Biochemist: The target is Immunity protein 30.

Its sequence: MRLIFSIMTEENEKTKETAVITAMAKFLSEIWFVDDFRDHPEYLSEIFETILLTEMGNDQDLRIRMINSIRTSKMLAETLGSFSDMEINNACRKIMNA

The starting minibinder: PSREELEKDLKYYKASYATAMKGLKDKSKLLKKIKKAPADGLENKRFKAKAIKATKKAIENTEKYIAMLEFLIEETEKALAA

Backbone model:
């Protein structure tokens, strides 16, 4: 009883992990190839520059939030951009087809 | 690679192709909207020019992705026919 339950629990945990990883691969493929995330840090920076020309640009908390958003966007774009488009596509395909 | 693996790959590439073609269509519509938008004054004209440039770059990136998928689909279909 306990051994069979433990095996079934391990299989369920691996199935959930595969589902999470598959969802991540689908997400990364879509944001990189379809939603132009490659240039997203530049877009956020241009929005922030526009905000700085207004009274909203004097809000220190808003400035910090925008800077953090731009930094996080750059981290992701630079990580994916360190690989070729074919490498990203192949990795996502293999994960999705696993 | 097995026939089953090739068929899975082909299904994946075709699904990706359909999504990319829809994305290209949407971006093409967005570009037309941006070009038609009025832009009074220097700041608004600069912003419009930046939006046009960004949208054209997005279209170019989508076209490159579509070309990669077309190549992969063709190669996979050849392998299945052999």
């Amino acid at each position: 009883m306990r051994l069979i339950f433990s095996i079934m629990t391990e299989e369920n945990e691996k199935t959930k992990e595969t589902a999470v990883i598959t969802a991540m691969a689908k997400f990364l493929s879509e944001i990189w190839f379809v939603d132009d995330f490659r240039d997203h840090p530049e877009y956020l920076s241009e929005i922030f520059e526009t905000i700085l020309l207004t009274e909203m640009g004097n809000d220190q908390d808003l400035r910090i939030r925008m800077i953090n958003s731009i930094r996080t966007s750059k981290m992701l774009a630079e990580t994916l951009g360190s690989f070729s488009d074919m490498e990203i596509n192949n990795a996502c395909r293999k994960i999705m087809n696993a | 690679p097995s026939r089953e693996e090739l068929e899975k790959d082909l299904k994946y590439y075709k699904a990706s192709y359909a999504t990319a073609m829809k994305g290209l269509k949407d971006k093409s519509k967005l570009l037309k909207k941006i070009k038609k938008a009025p832009a009074d004054g220097l700041e608004n004209k600069r912003f419009k020019a930046k939006a046009i440039k960004a949208t054209k770059k997005a279209i170019e990136n989508t076209e490159k992705y579509i070309a990669m998928l077309e190549f992969l689909i063709e190669e996979t279909e050849k392998a299945l026919a052999a």

Structural biologist: All the structures and binding effects here come from computed models, not measurements.

Biochemist: The first round is L72Y, in the binder's second helix.

Structural biologist: L72 rests against the target's M86. With tyrosine, the design ranks far lower than the start. No reliable binding arrangement emerges, so I can only suspect that the ring is too bulky there.

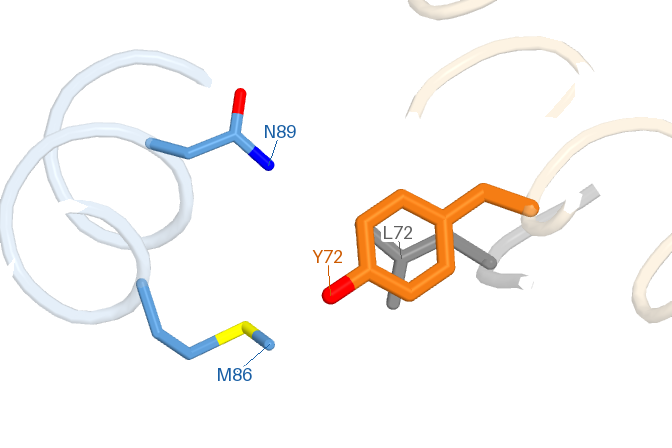
L72Y near target M86 and N89, with the old side chain gray, the new one orange and target residues blue. Throughout, dashed lines are the polar contacts of just the one model drawn; the text goes by what most predictions agree on, which may be fewer bonds.

Biochemist: What about K27E, in the first helix?

Structural biologist: K27 hydrogen-bonds to the backbone of target V34. Computed binding goes down. Glutamate only grazes target V34 and D35, and although binder N61 gains hydrogen bonds, a negative charge probably suits this acidic loop poorly.

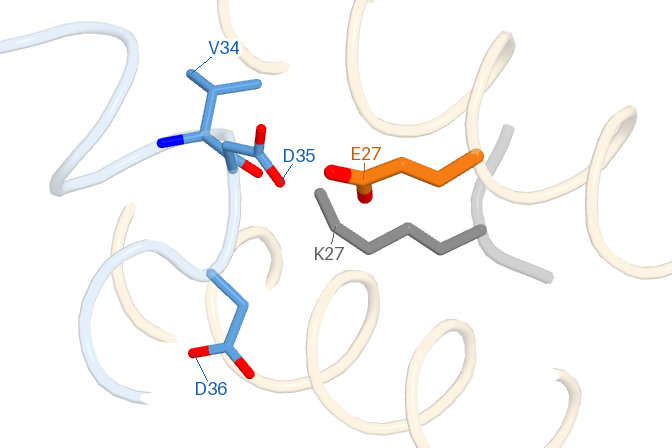
K27E beside target V34, D35 and D36.

Biochemist: And N61Y, in the second helix?

Structural biologist: N61 lightly brushes target D36, R38 and D39. The variant ranks about level with the start. Tyrosine lies against target R38, apparently for no net benefit, so the starting design stays.

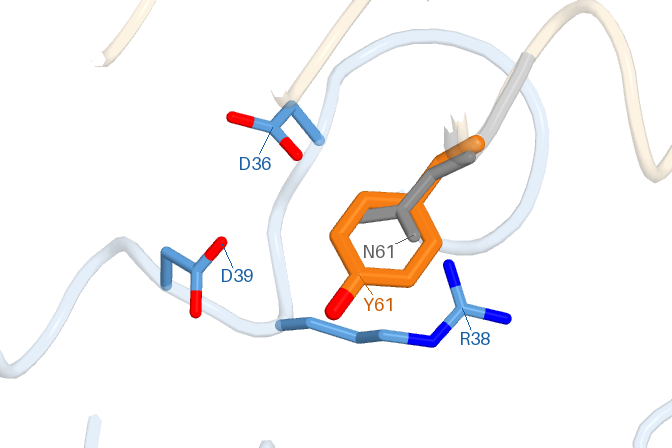
N61Y with target D36, R38 and D39.

Biochemist: Next door, what does T62I do?

Structural biologist: T62 has only glancing contact with target F33. This change comes out ahead in the prediction, giving the best design so far. Isoleucine settles against target V34, and that hydrophobic pairing seems to outweigh losing binder K27's hydrogen bond to the same residue.

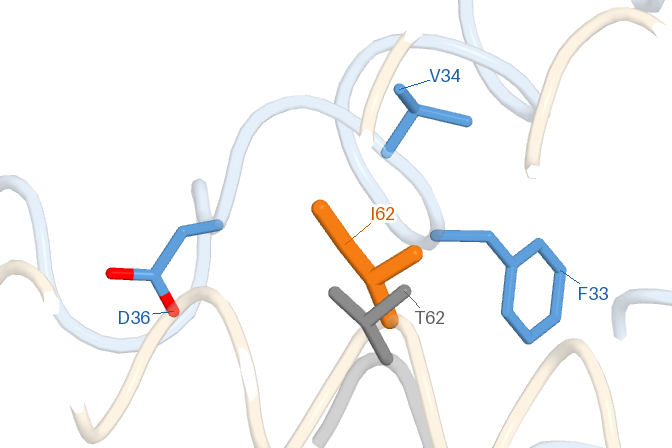
T62I near target F33, V34 and D36.

Biochemist: With T62I carried forward, how does Y65K fare?

Structural biologist: Y65, in the second helix, leans on target F33. Lysine ranks far worse, and the binder cannot be placed with confidence. A flexible, charged chain is probably a poor substitute for a ring against that phenylalanine.

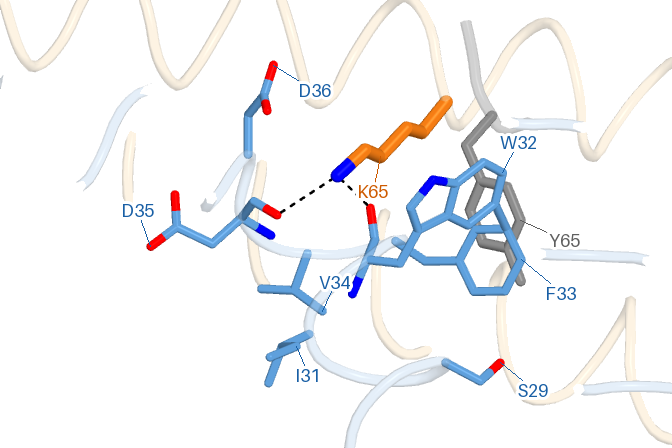
Y65K amid target residues including W32, F33 and V34.

Biochemist: What about M68L, a turn further along?

Structural biologist: M68 reaches target F33, M86 and N89. Computed binding goes down sharply. Leucine keeps just a faint contact with target M86, suggesting that this spot needs methionine's reach and flexibility as well as its hydrophobicity.

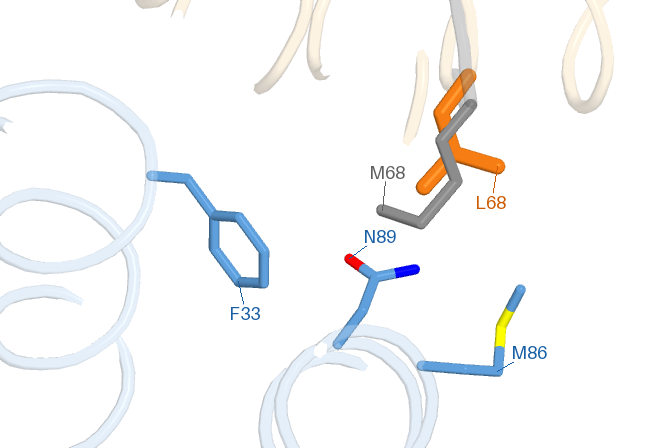
M68L with target F33, M86 and N89.

Biochemist: Back in the first helix, G23F?

Structural biologist: G23 scarcely meets target V34. The variant ranks lower than the best design so far. Phenylalanine does press against that valine, while binder A58 loses target D36 and other contacts form. The contacts don't clearly explain the decline.

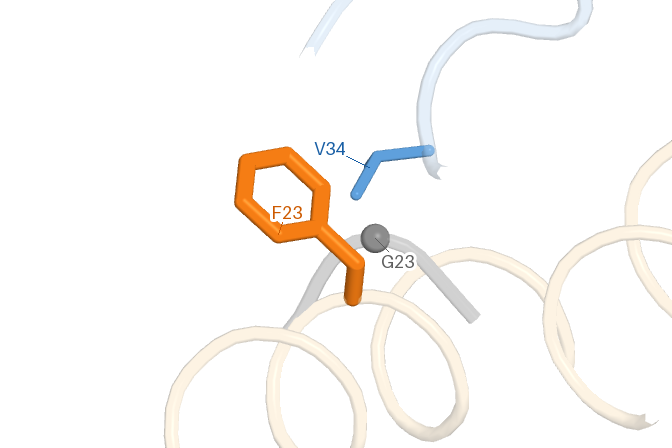
G23F beside target V34.

Biochemist: How does N61Y do with I62 present?

Structural biologist: Here N61 hydrogen-bonds to target D36. The ranking is again essentially unchanged. Tyrosine lies along target D36 and R38, perhaps an even trade of hydrogen bonding for packing, and it isn't kept.

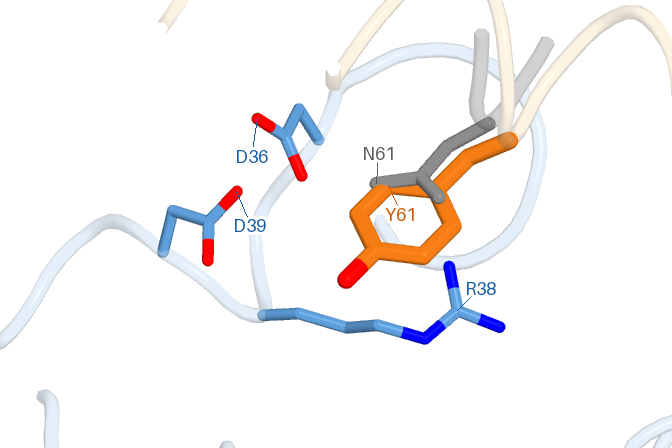
N61Y near target D36, R38 and D39.

Biochemist: And I62Y?

Structural biologist: I62 sits against target V34. Tyrosine comes out far behind in the prediction. It still touches that valine and adds a hydrogen bond to its backbone, while binder A58 loses target D36. The ring may fit the loop awkwardly, though the contacts don't account for so large a drop.

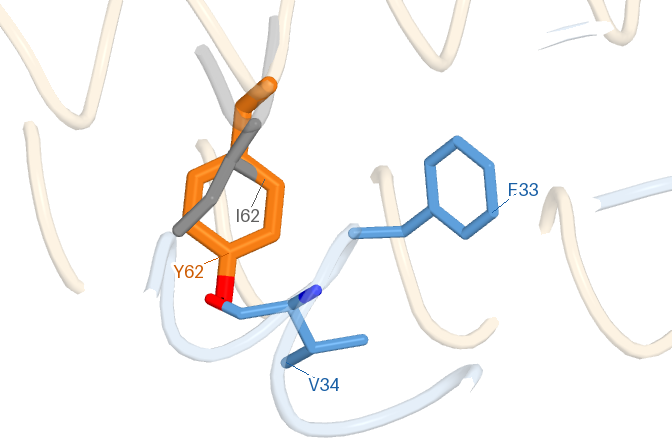
I62Y with target F33 and V34.

Biochemist: What happens with E43V, early in the second helix?

Structural biologist: Binder E43 has no consistent partner on the target. Computed binding goes up, and the change is kept. Valine meets target T54, while binder R46 now lies against target T50 and hydrogen-bonds to it. A small nonpolar residue probably lets this end of the helix settle closer.

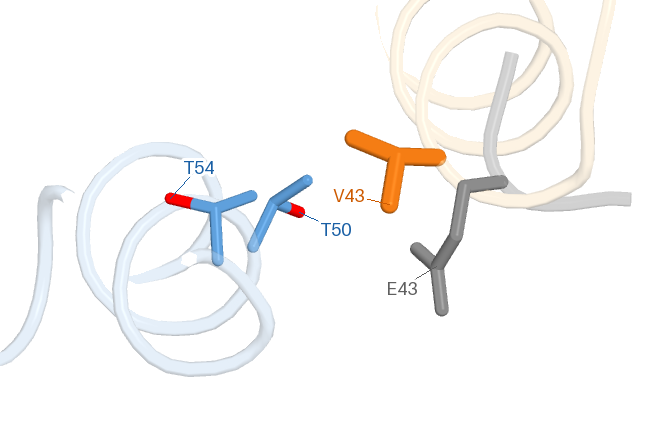
E43V near target T50 and T54, with the old binder laid onto the new pose.

Biochemist: Building on T62I/E43V, what does Y12W do?

Structural biologist: Y12, in the first helix, nestles against target R93 and M96. The design ranks worse. Tryptophan keeps both partners, but binder K8 loses its hydrogen bond to the backbone of target N97, so the larger ring may nudge this helix out of position.

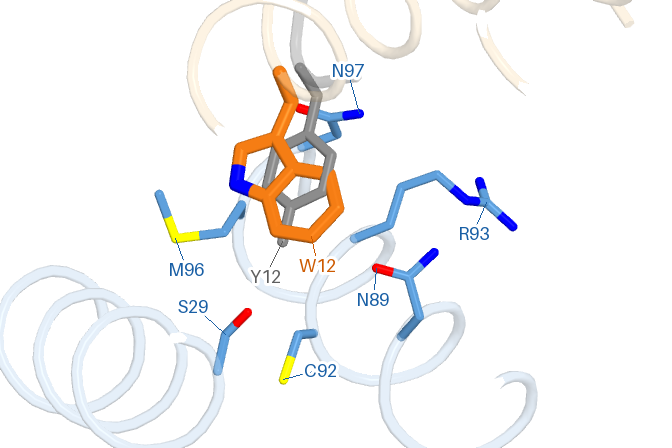
Y12W among target residues including R93, M96 and N97.

Biochemist: How about Y65L?

Structural biologist: That replaces the ring resting on target F33. It ranks far lower, with no dependable model of the complex. Since both leucine and lysine fare badly, the broad aromatic face is probably what matters.

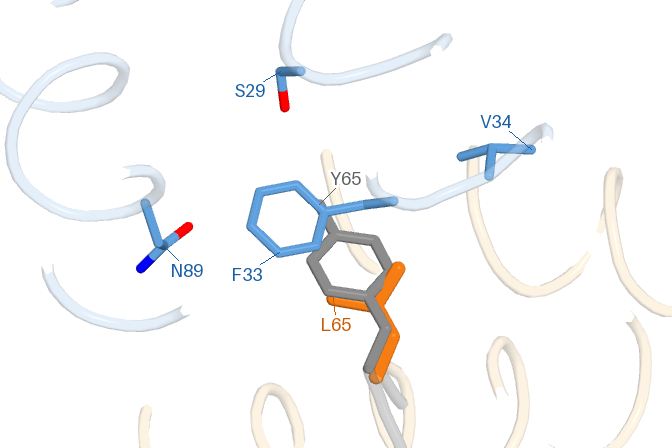
Y65L with target S29, F33, V34 and N89.

Biochemist: And Y12I?

Structural biologist: The tyrosine spans target R93 and M96. With isoleucine, computed binding goes down steeply. Of those two, only M96 stays in contact, and binder K8 lets go of target N97. A short branched chain seems unable to cover the same surface.

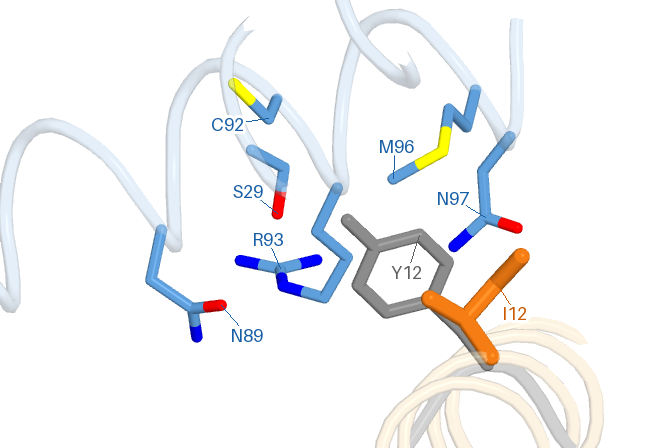
Y12I near target R93, M96 and N97.

Biochemist: What does K50I do in the second helix?

Structural biologist: Binder K50 lies against target E46. The variant ranks higher and becomes the best design so far. Isoleucine touches both E46 and I47 on the target, while binder K53 gains a salt bridge to target E42 and contact with target Y43. The added hydrophobic packing plausibly helps offset losses elsewhere, including binder K57's salt bridge to target D39 and binder R46's hydrogen bond.

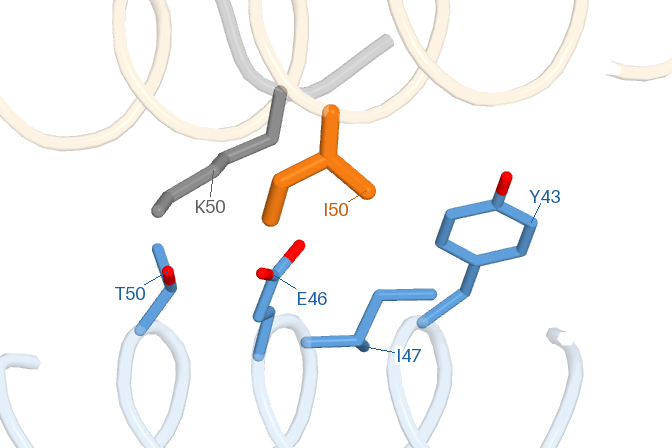
K50I with target Y43, E46, I47 and T50.

Biochemist: Starting from T62I/E43V/K50I, what about D9A?

Structural biologist: D9, in the first helix, forms a salt bridge with target R93 and a hydrogen bond with target N97. Computed binding holds about steady, and the change isn't adopted. Alanine loses both bonds but still touches the arginine, and binder K8's backbone gains a hydrogen bond to target N97, which may compensate.

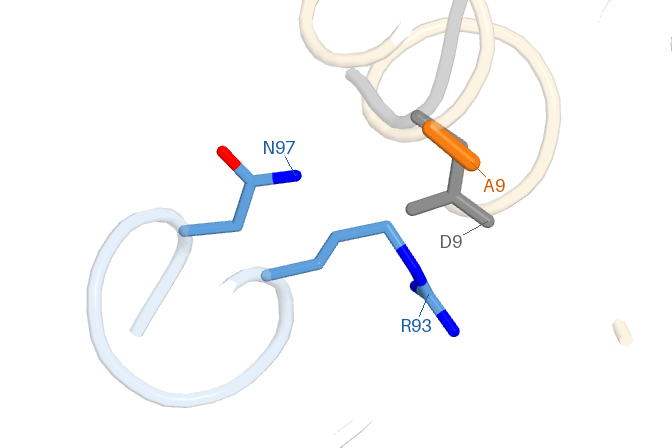
D9A beside target R93 and N97.

Biochemist: How does Y12E compare?

Structural biologist: Y12 still covers target R93 and M96. Glutamate ranks far worse. It makes a salt bridge with target R93 and a hydrogen bond with target N97, but binder D9 loses those very interactions. It appears to take over its neighbor's role while leaving target M96 uncovered.

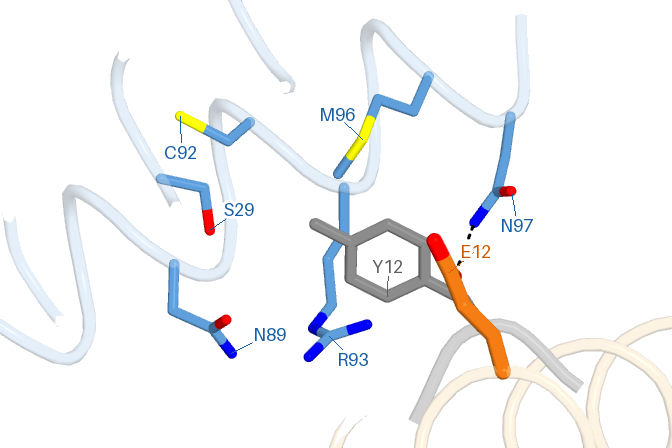
Y12E amid target residues including R93, M96 and N97.

Biochemist: And the adjacent tyrosine, with Y13Q?

Structural biologist: Y13 lies against target R93 and hydrogen-bonds to it. The prediction is roughly a tie, so Y13 stays. Glutamine hardly reaches the arginine, which suggests that this tyrosine contributes much less than Y12.

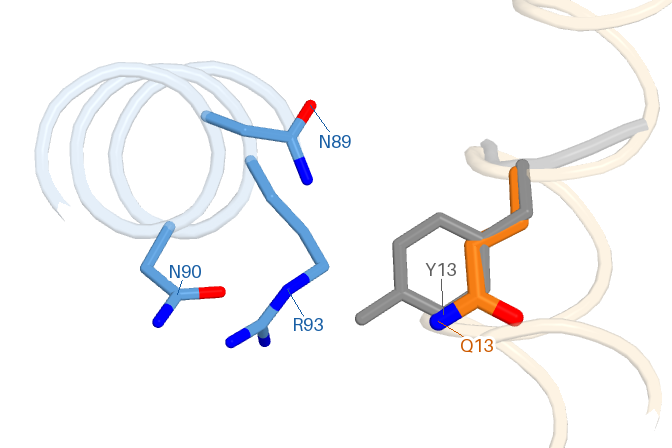
Y13Q near target N89, N90 and R93.

Biochemist: What about I62W?

Structural biologist: Isoleucine's partner is still target V34. Tryptophan comes out behind in the prediction. It keeps that contact and hydrogen-bonds to the backbone of target F33 and V34, but binder K27 loses a salt bridge to target D35, and binder N61 a hydrogen bond to target W32. Accommodating a ring probably disturbs the neighbors, though size alone can't be the reason, since tyrosine's drop is larger.

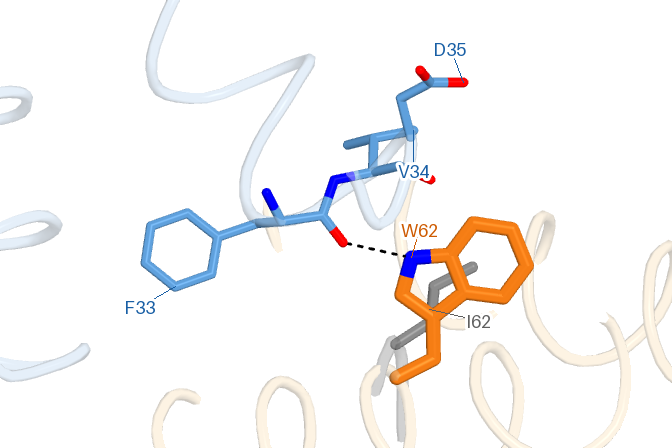
I62W with target F33, V34 and D35.

Biochemist: And I62V?

Structural biologist: This trims one carbon from the side chain facing target V34. The design ranks about the same, and isoleucine stays. Valine preserves the contact, so a compact, branched, nonpolar residue seems sufficient.

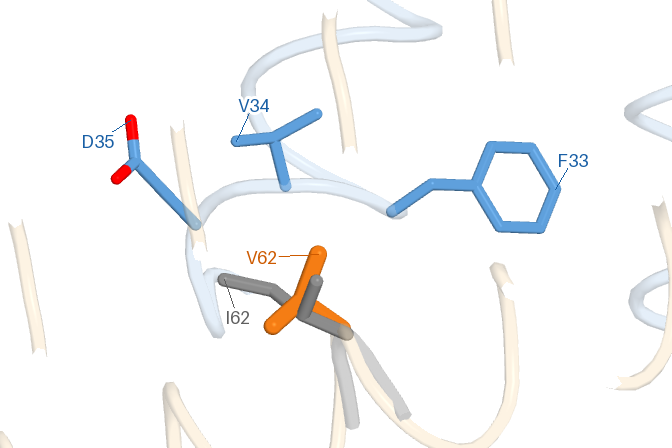
I62V beside target F33, V34 and D35.

Biochemist: Which design is best overall?

Structural biologist: The one carrying E43V/K50I/T62I. It ranks far higher than the start, and its interface is predicted with confidence.

Its sequence: PSREELEKDLKYYKASYATAMKGLKDKSKLLKKIKKAPADGLVNKRFKAIAIKATKKAIENIEKYIAMLEFLIEETEKALAA

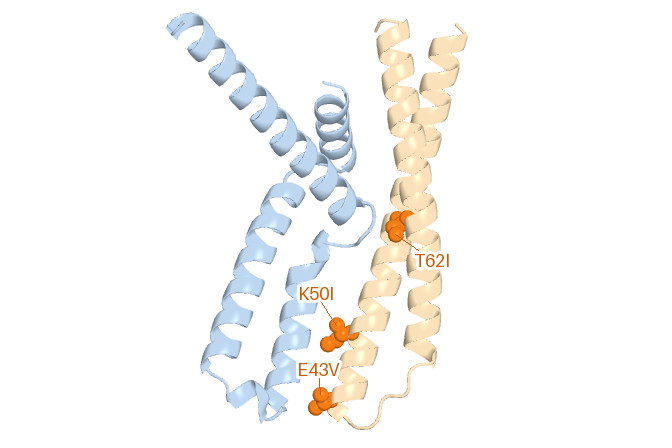
The final complex, with the target pale blue, the binder pale orange and side chains that differ from the start as orange spheres.

Biochemist: So what does this target want from a binder?

Structural biologist: The predictions favor closely fitted hydrophobic contacts. In the binder's second helix, that means aromatic Y65 against target F33 and V34, flexible M68 reaching target F33, M86 and N89, and L72 against target M86. In the first helix, it means Y12 across target R93 and M96. Every replacement tried at these positions ranks lower, even the conservative ones.

They also favor modest aliphatic side chains elsewhere on the second helix: valine at 43 against target T50 and T54, isoleucine at 50 against target E46 and I47, and isoleucine or valine at 62 against target V34. Binder positions 9, 13 and 61 tolerate the changes tried.

They disfavor rings at binder positions 23, 62 and 72, and negative charge at 12 or 27, where lysine better suits the target's acidic loop. A new hydrogen bond or salt bridge does not by itself raise computed binding, especially when it displaces existing contacts.